The target is the transcriptional regulatory protein pdtaR from Candidatus Aminicenantes bacterium ADurb.Bin147, or possibly one domain of it.

Target sequence: MTEAAGRPLILIVEDEIIIAMEIQVRLESAGFAVCGLASSGEKAITLAREKNPDLVLMDITLKGPLDGLETAGRIQAEKSIPVIFLSATDDEAVLRRIREARLGLSLAKPFKEADLIAAVRVSLGL

The site centres on a target helix running from I17 to S29, where the nonpolar I17, I18, M21 and V25 lie among E22, Q24, R26 and E28. It also takes in the target's R7, the loop from E14 to E16, the stretch from V34 to S39, and K43.

The binder is a 73-residue minibinder, and each mutant is made from the current lead, the best design so far. All structures and binding effects described here are computed, and none is measured.

Starting design: DPYSRIRREDLEKLFDKLREAIKRGAPDEELERVYRETADEIVKYAPNPEALRRFFDKNAPFQIENMKEWANQ

The two are predicted to dock like this:
């Protein structure tokens, strides 16, 4: 990846393929590049290591042994990459964990494209 | 909002058609045809259909591989 390419790289971590594709389409049309789609925490850690994304969109609820909060923590232990969490609004205990641990921003599902893009821009300092 | 016209239902139709073909054991050539034909229907309602068509074309192998993984879950 060269600095001259200019498009920020985003990793999407989401185990529902339709949601992941919807997000990817919207991000790429807004000028961001998607470097990977990960359906599990383990794959997300591997892709974050390999692709060096500028930002991770992380569904809180993932299948498998690692949930989104644990996954984000492991990624951030290796690299200082901002994370935006995608959450169902009725999961208050998880939202409180994100806020108290200062793990990142969160977006409630369903979210508008404009709110997604704004959160991405804020997280990237744009 | 130009991309607000790309609806979840349209992407669900794409996945459903590919899932059916994947479960039938369809060859990759058929999966690529189903993907392309359904993506064409999706992009014709977009404000910038050429950009979205290029997106689907560029990502076809990536998307089909992901759908194979998720269709078998």
């Amino acid at each position: 990846m060269t600095e001259a390419a200019g498009r920020p790289l985003i990793l999407i971590v989401e185990d529902e393929i339709i949601i992941a594709m919807e997000i990817q389409v919207r991000l790429e049309s807004a000028g961001f590049a998607v470097c990977g789609l990960a359906s599990s925490g383990e794959k997300a850690i591997t892709l974050a290591r390999e692709k060096n994304p500028d930002l991770v969109l992380m569904d809180i609820t993932l299948k498998g042994p690692l949930d989104g909060l644990e996954t984000a923590g492991r990624i951030q232990a290796e690299k200082s990459i901002p994370v935006i969490f995608l959450s169902a609004t009725d999961d208050e205990a998880v939202l409180r964990r994100i806020r108290e641990a200062r793990l990142g921003l969160s977006l409630a599902k369903p979210f508008k494209e404009a709110d997604l893009i704004a959160a991405v821009r804020v997280s990237l300092g744009l | 909002d130009p991309y607000s016209r790309i609806r979840r239902e349209d992407l669900e139709k794409l996945f459903d058609k590919l899932r059916e073909a994947i479960k039938r054991g369809a060859p990759d050539e058929e999966l690529e045809r189903v993907y392309r034909e359904t993506a064409d229907e999706i992009v014709k309602y977009a404000p910038n259909p050429e950009a979205l068509r290029r997106f689907f074309d560029k990502n076809a192998p990536f998307q089909i591989e992901n759908m194979k993984e998720w269709a078998n879950q």

The first mutant, D1N/R8W/W70D, is a poorer predicted binder than the start. It alters the binder's opening loop, helix 1 and helix 3 together. Neither design can be placed on the target with confidence, so contacts cannot explain the difference.

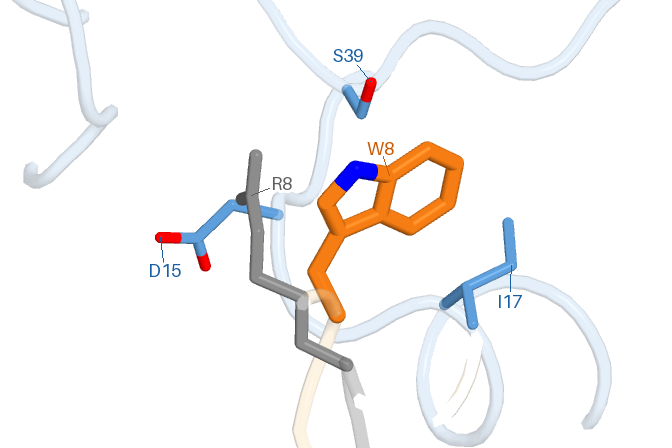
R8W near target D15, I17 and S39, with the old binder laid onto the new pose, the old side chain gray, the new one orange and target residues blue. Only one of the repeated predictions is pictured each time, with dashes for its possible hydrogen bonds; the text follows the consensus of the predictions, so the two can differ.

With R8F alone, predicted affinity is again lower. An aromatic ring replaces a positive charge on helix 1, but the binder's placement remains too uncertain to say why this hurts.

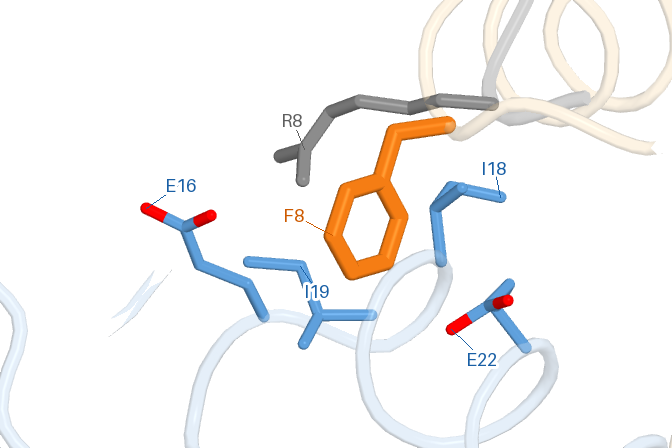
R8F with target E16, I18, I19 and E22.

Y3H leaves the prediction about level. This change in the opening loop yields no reliable binding mode either, and the starting design remains the current lead.

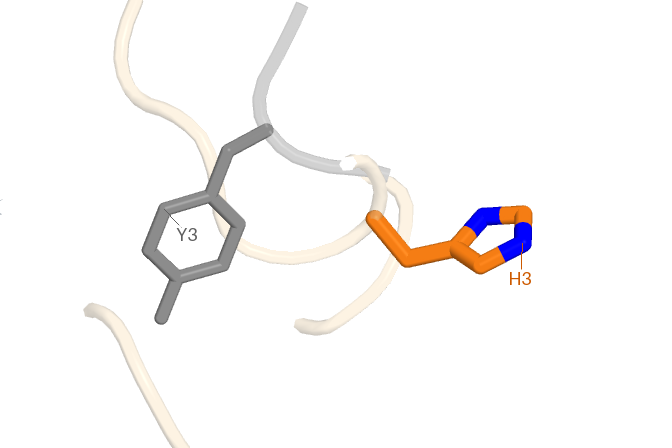
Y3H, with the old binder laid onto the new pose and no target residue close enough to draw.

D1S/W70Y comes out far ahead in the prediction and becomes the current lead. The binder now has a defined position, with its S1 hydrogen bonding to target S29. On helix 3, its Y70 rests against target D15, E16, I17 and S39 and hydrogen bonds to the backbone of E14 and A38. Tyrosine plausibly suits this spot because it pairs a flat packing surface with a hydroxyl that can both donate and accept hydrogen bonds. The two changes arrive together, however, so neither can claim the gain alone.

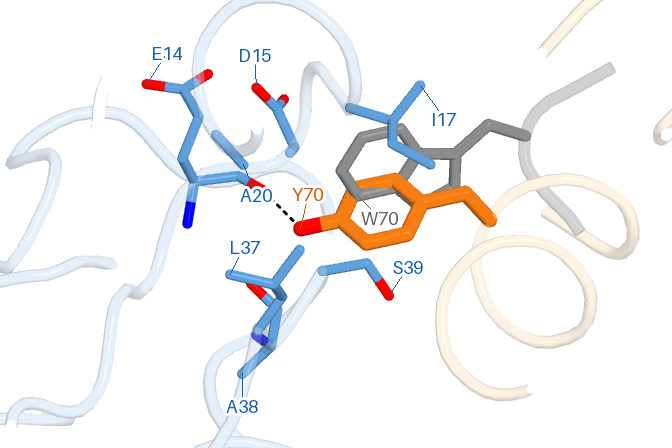
W70Y with target E14, D15, I17, A20, L37, A38 and S39.

L14I/E69S is expected to be a much weaker binder. Binder L14, on helix 1, only grazes target M21, and isoleucine keeps no consistent contact. On helix 3, E69 hydrogen bonds to target S39 and lies against K43, whereas serine has just a hydrogen bond to K43. Losing an acid near that lysine may matter, as may putting a beta-branched residue in a helix, but this mutant cannot separate the two.

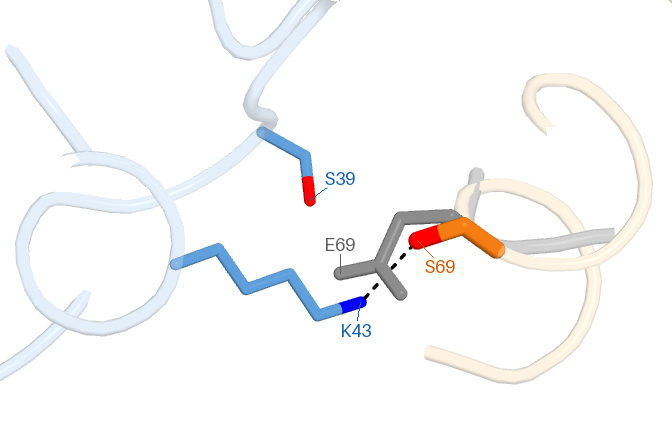
E69S with target S39 and K43.

For E12R/N59K, predicted affinity is far lower. In the current lead, E12 on helix 1 touches target I18, and N59 on helix 3 hydrogen bonds to target Q24 and E28. The mutant has no dependable placement at all, so there are no new contacts to explain the drop.

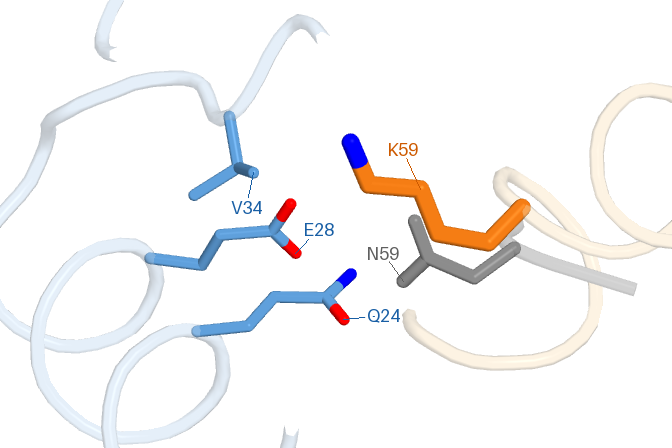
N59K near target Q24, E28 and V34, with the mutant laid onto the earlier design's pose.

Q63W is a better predicted binder and is carried forward. The glutamine on helix 3 offers a hydrogen bond to target Q24. Tryptophan also makes one, while packing against target M21 and Q24. This added nonpolar contact probably outweighs what is lost nearby: binder F55 leaves target Q24, binder N59 loses its bond to target E28, and binder F62 leaves target V34.

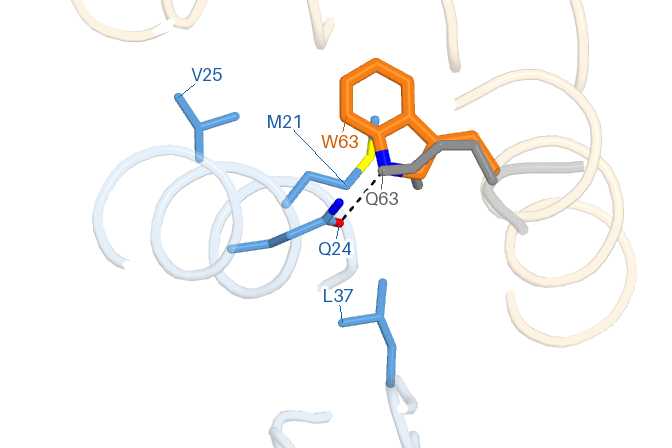
Q63W with target M21, Q24, V25 and L37.

F62M/W63L falls behind in the prediction. Binder F62 spreads over target Q24, G36 and L37, but methionine reaches only G36. Leucine at 63 keeps target M21 and gives up both packing and hydrogen bonding with Q24. Binder F55 and N59 recover their earlier contacts and E69 bonds to target S39, while binder R8 stops packing against target E22 and E69 loses a salt bridge to target K43. The likely lesson is that these aliphatic chains cover the surface less well than the two rings.

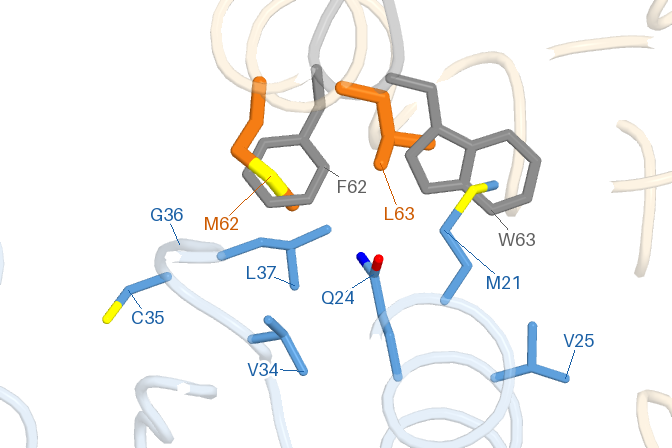
F62M and W63L with target M21, Q24, V25, V34, C35, G36 and L37.

N59K/E69D is expected to be a stronger binder and takes over as the current lead. Binder position 59 trades a hydrogen bond to target Q24 for a salt bridge to E28. The shorter D69 preserves the salt bridge to target K43, and binder F62 adds contact with target C35. The new charge pair is a reasonable explanation, though it is not tested alone. N59K was also part of a steep predicted loss earlier, with a different companion change and without W63, so its effect has to be read in context.

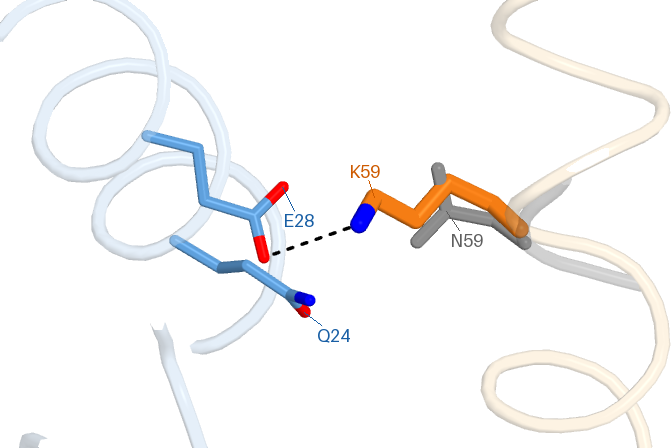
N59K with target Q24 and E28.

With W63H, predicted affinity is much lower. In the current lead the tryptophan covers target M21 and V25 and hydrogen bonds to Q24, while histidine retains only M21. Binder Y3 picks up target V25, but binder D69 loses its salt bridge to target K43. A smaller, more polar ring apparently cannot span this patch.

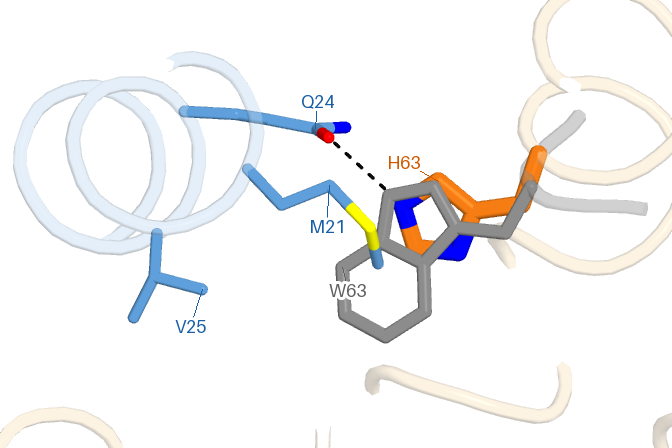
W63H with target M21, Q24 and V25.

E12K/K59R comes out about even in the prediction and is not kept. Lysine at binder position 12 only brushes target I18, which the glutamate lies against. Arginine at 59 forms a salt bridge to target E28 just as lysine does, suggesting that either positive side chain can serve.

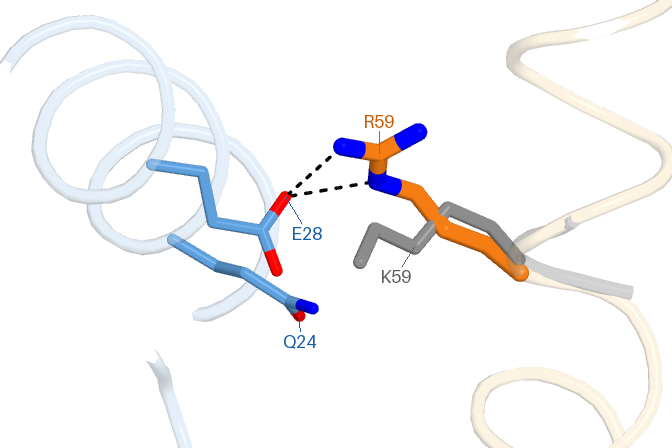
K59R with target Q24 and E28.

Y3H/L11M/K59E is a poorer predicted binder. Binder Y3 has a backbone hydrogen bond to target R26 and packs against S29, whereas histidine merely skims V25 and S29. On helix 1, L11 contacts target I18, M21 and E22, and methionine keeps only M21. E59 hydrogen bonds to target Q24 but puts a negative charge beside E28. Elsewhere, binder W63 loses target V25, binder M67 loses target M21 while F15 gains it, and binder D69 exchanges its bridge to target K43 for hydrogen bonds to S39. Charge repulsion and thinner packing could both contribute.

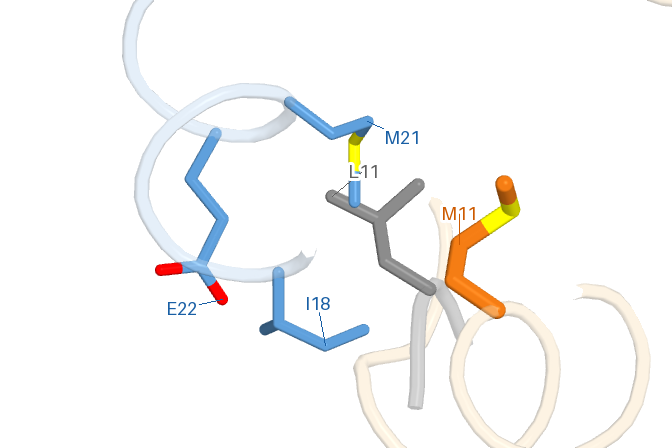
L11M with target I18, M21 and E22.

D69Y leaves predicted affinity essentially unchanged, and the current lead stands. The salt bridge to target K43 disappears, but tyrosine lies against target A38, S39 and K43 and hydrogen bonds to the side chain and backbone of S39. These contacts seem to compensate, so binder position 69 need not be acidic.

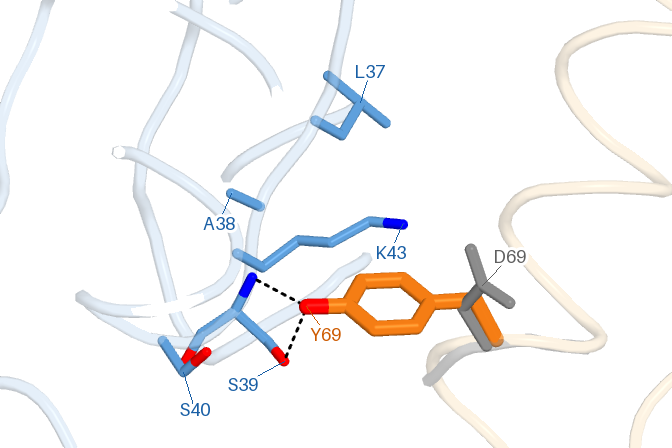
D69Y with target L37, A38, S39, S40 and K43.

R8L is expected to be a weaker binder. Binder R8 packs against target I18 and E22 and forms a salt bridge with E22. Leucine keeps only the packing against E22. Arginine probably fits because its long stem provides nonpolar contact while its tip pairs with the acid.

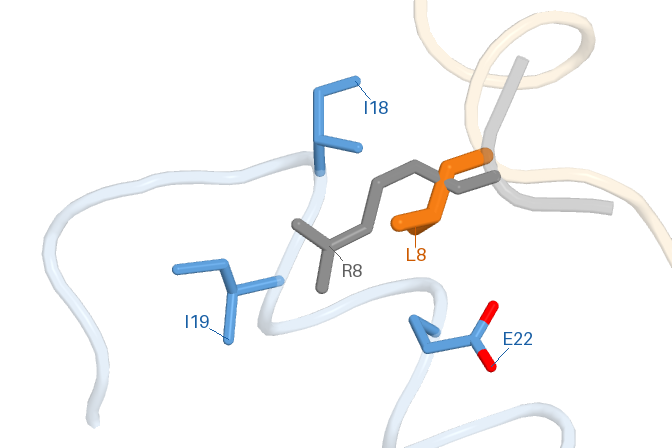
R8L with target I18, I19 and E22.

E12R/F15W/F55Y comes out ahead in the prediction and becomes the current lead. On helix 1, tryptophan at 15 extends the phenylalanine's contact with target I17 to include I18, while R12 has less contact with I18 than the glutamate does. On helix 3, F55 is only loosely in touch with target V25 and E28, whereas tyrosine packs against V25 and hydrogen bonds to E28. Positions 15 and 55 offer plausible reasons for the gain, but no change is isolated. E12R, like N59K, has now appeared in both a loss and a gain.

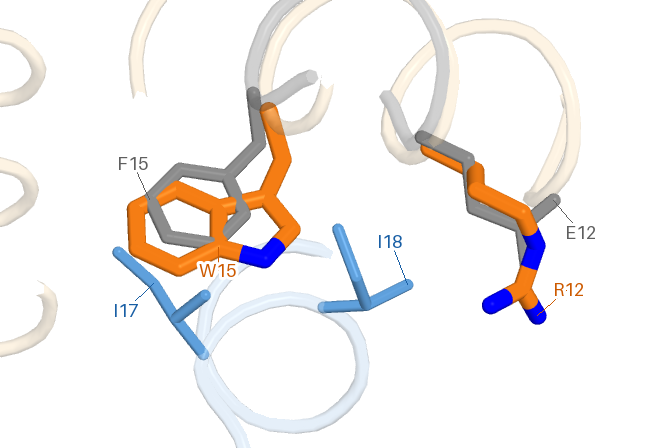
F15W and E12R with target I17 and I18.

With W15V, predicted affinity is about the same, so the tryptophan stays. Valine still contacts target I17 and I18 and also reaches M21. Binder position 15 therefore seems to need nonpolar contact more than a large ring.

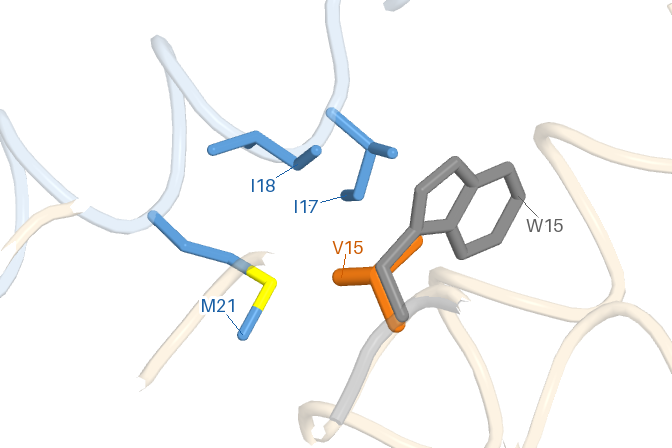
W15V with target I17, I18 and M21.

The best design overall carries D1S/E12R/F15W/F55Y/N59K/Q63W/E69D/W70Y. It is a far better predicted binder than the start, with a confidently modelled interface.

Final design: SPYSRIRREDLRKLWDKLREAIKRGAPDEELERVYRETADEIVKYAPNPEALRRYFDKKAPFWIENMKDYANQ

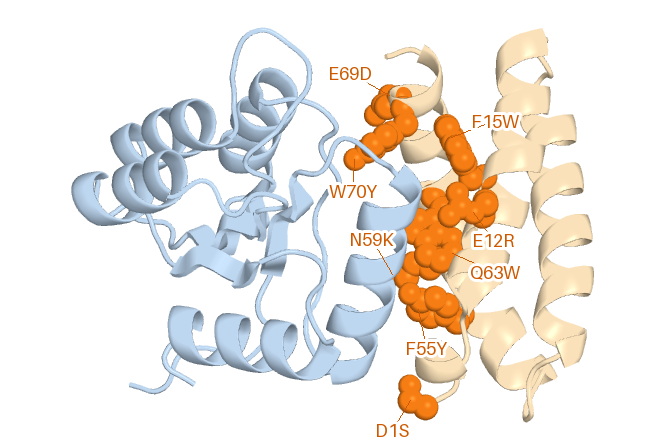
The whole final complex, with the target pale blue, the binder pale orange and the side chains that differ from the start as orange spheres.

The predictions favor a binder that covers the target's I17, I18, M21 and V25 with nonpolar side chains, here L11, W15, W63 and M67, helped by I6 and Y55. The clearest preference is for tryptophan at binder position 63, which combines broad packing with a hydrogen bond to target Q24, while position 15 tolerates something as small as valine. Binder F62 covers target C35 to L37, and binder Y70 hydrogen bonds to the backbone of target E14 and A38, though neither is tested alone. Binder S1 and Y3 hold the other end of the target helix, around R26 and S29.

Around this core, the predictions favor arginine at binder position 8 facing target E22, and lysine or arginine at 59 facing target E28, which binder Y55 also hydrogen bonds to. Position 69, beside target S39 and K43, accepts either an acid or tyrosine. The clearest things to avoid are a small ring at 63 and a nonpolar replacement for the arginine at 8. An acid at 59, serine at 69 and methionine at 11 or 62 also look unfavorable, though each appears only alongside other changes.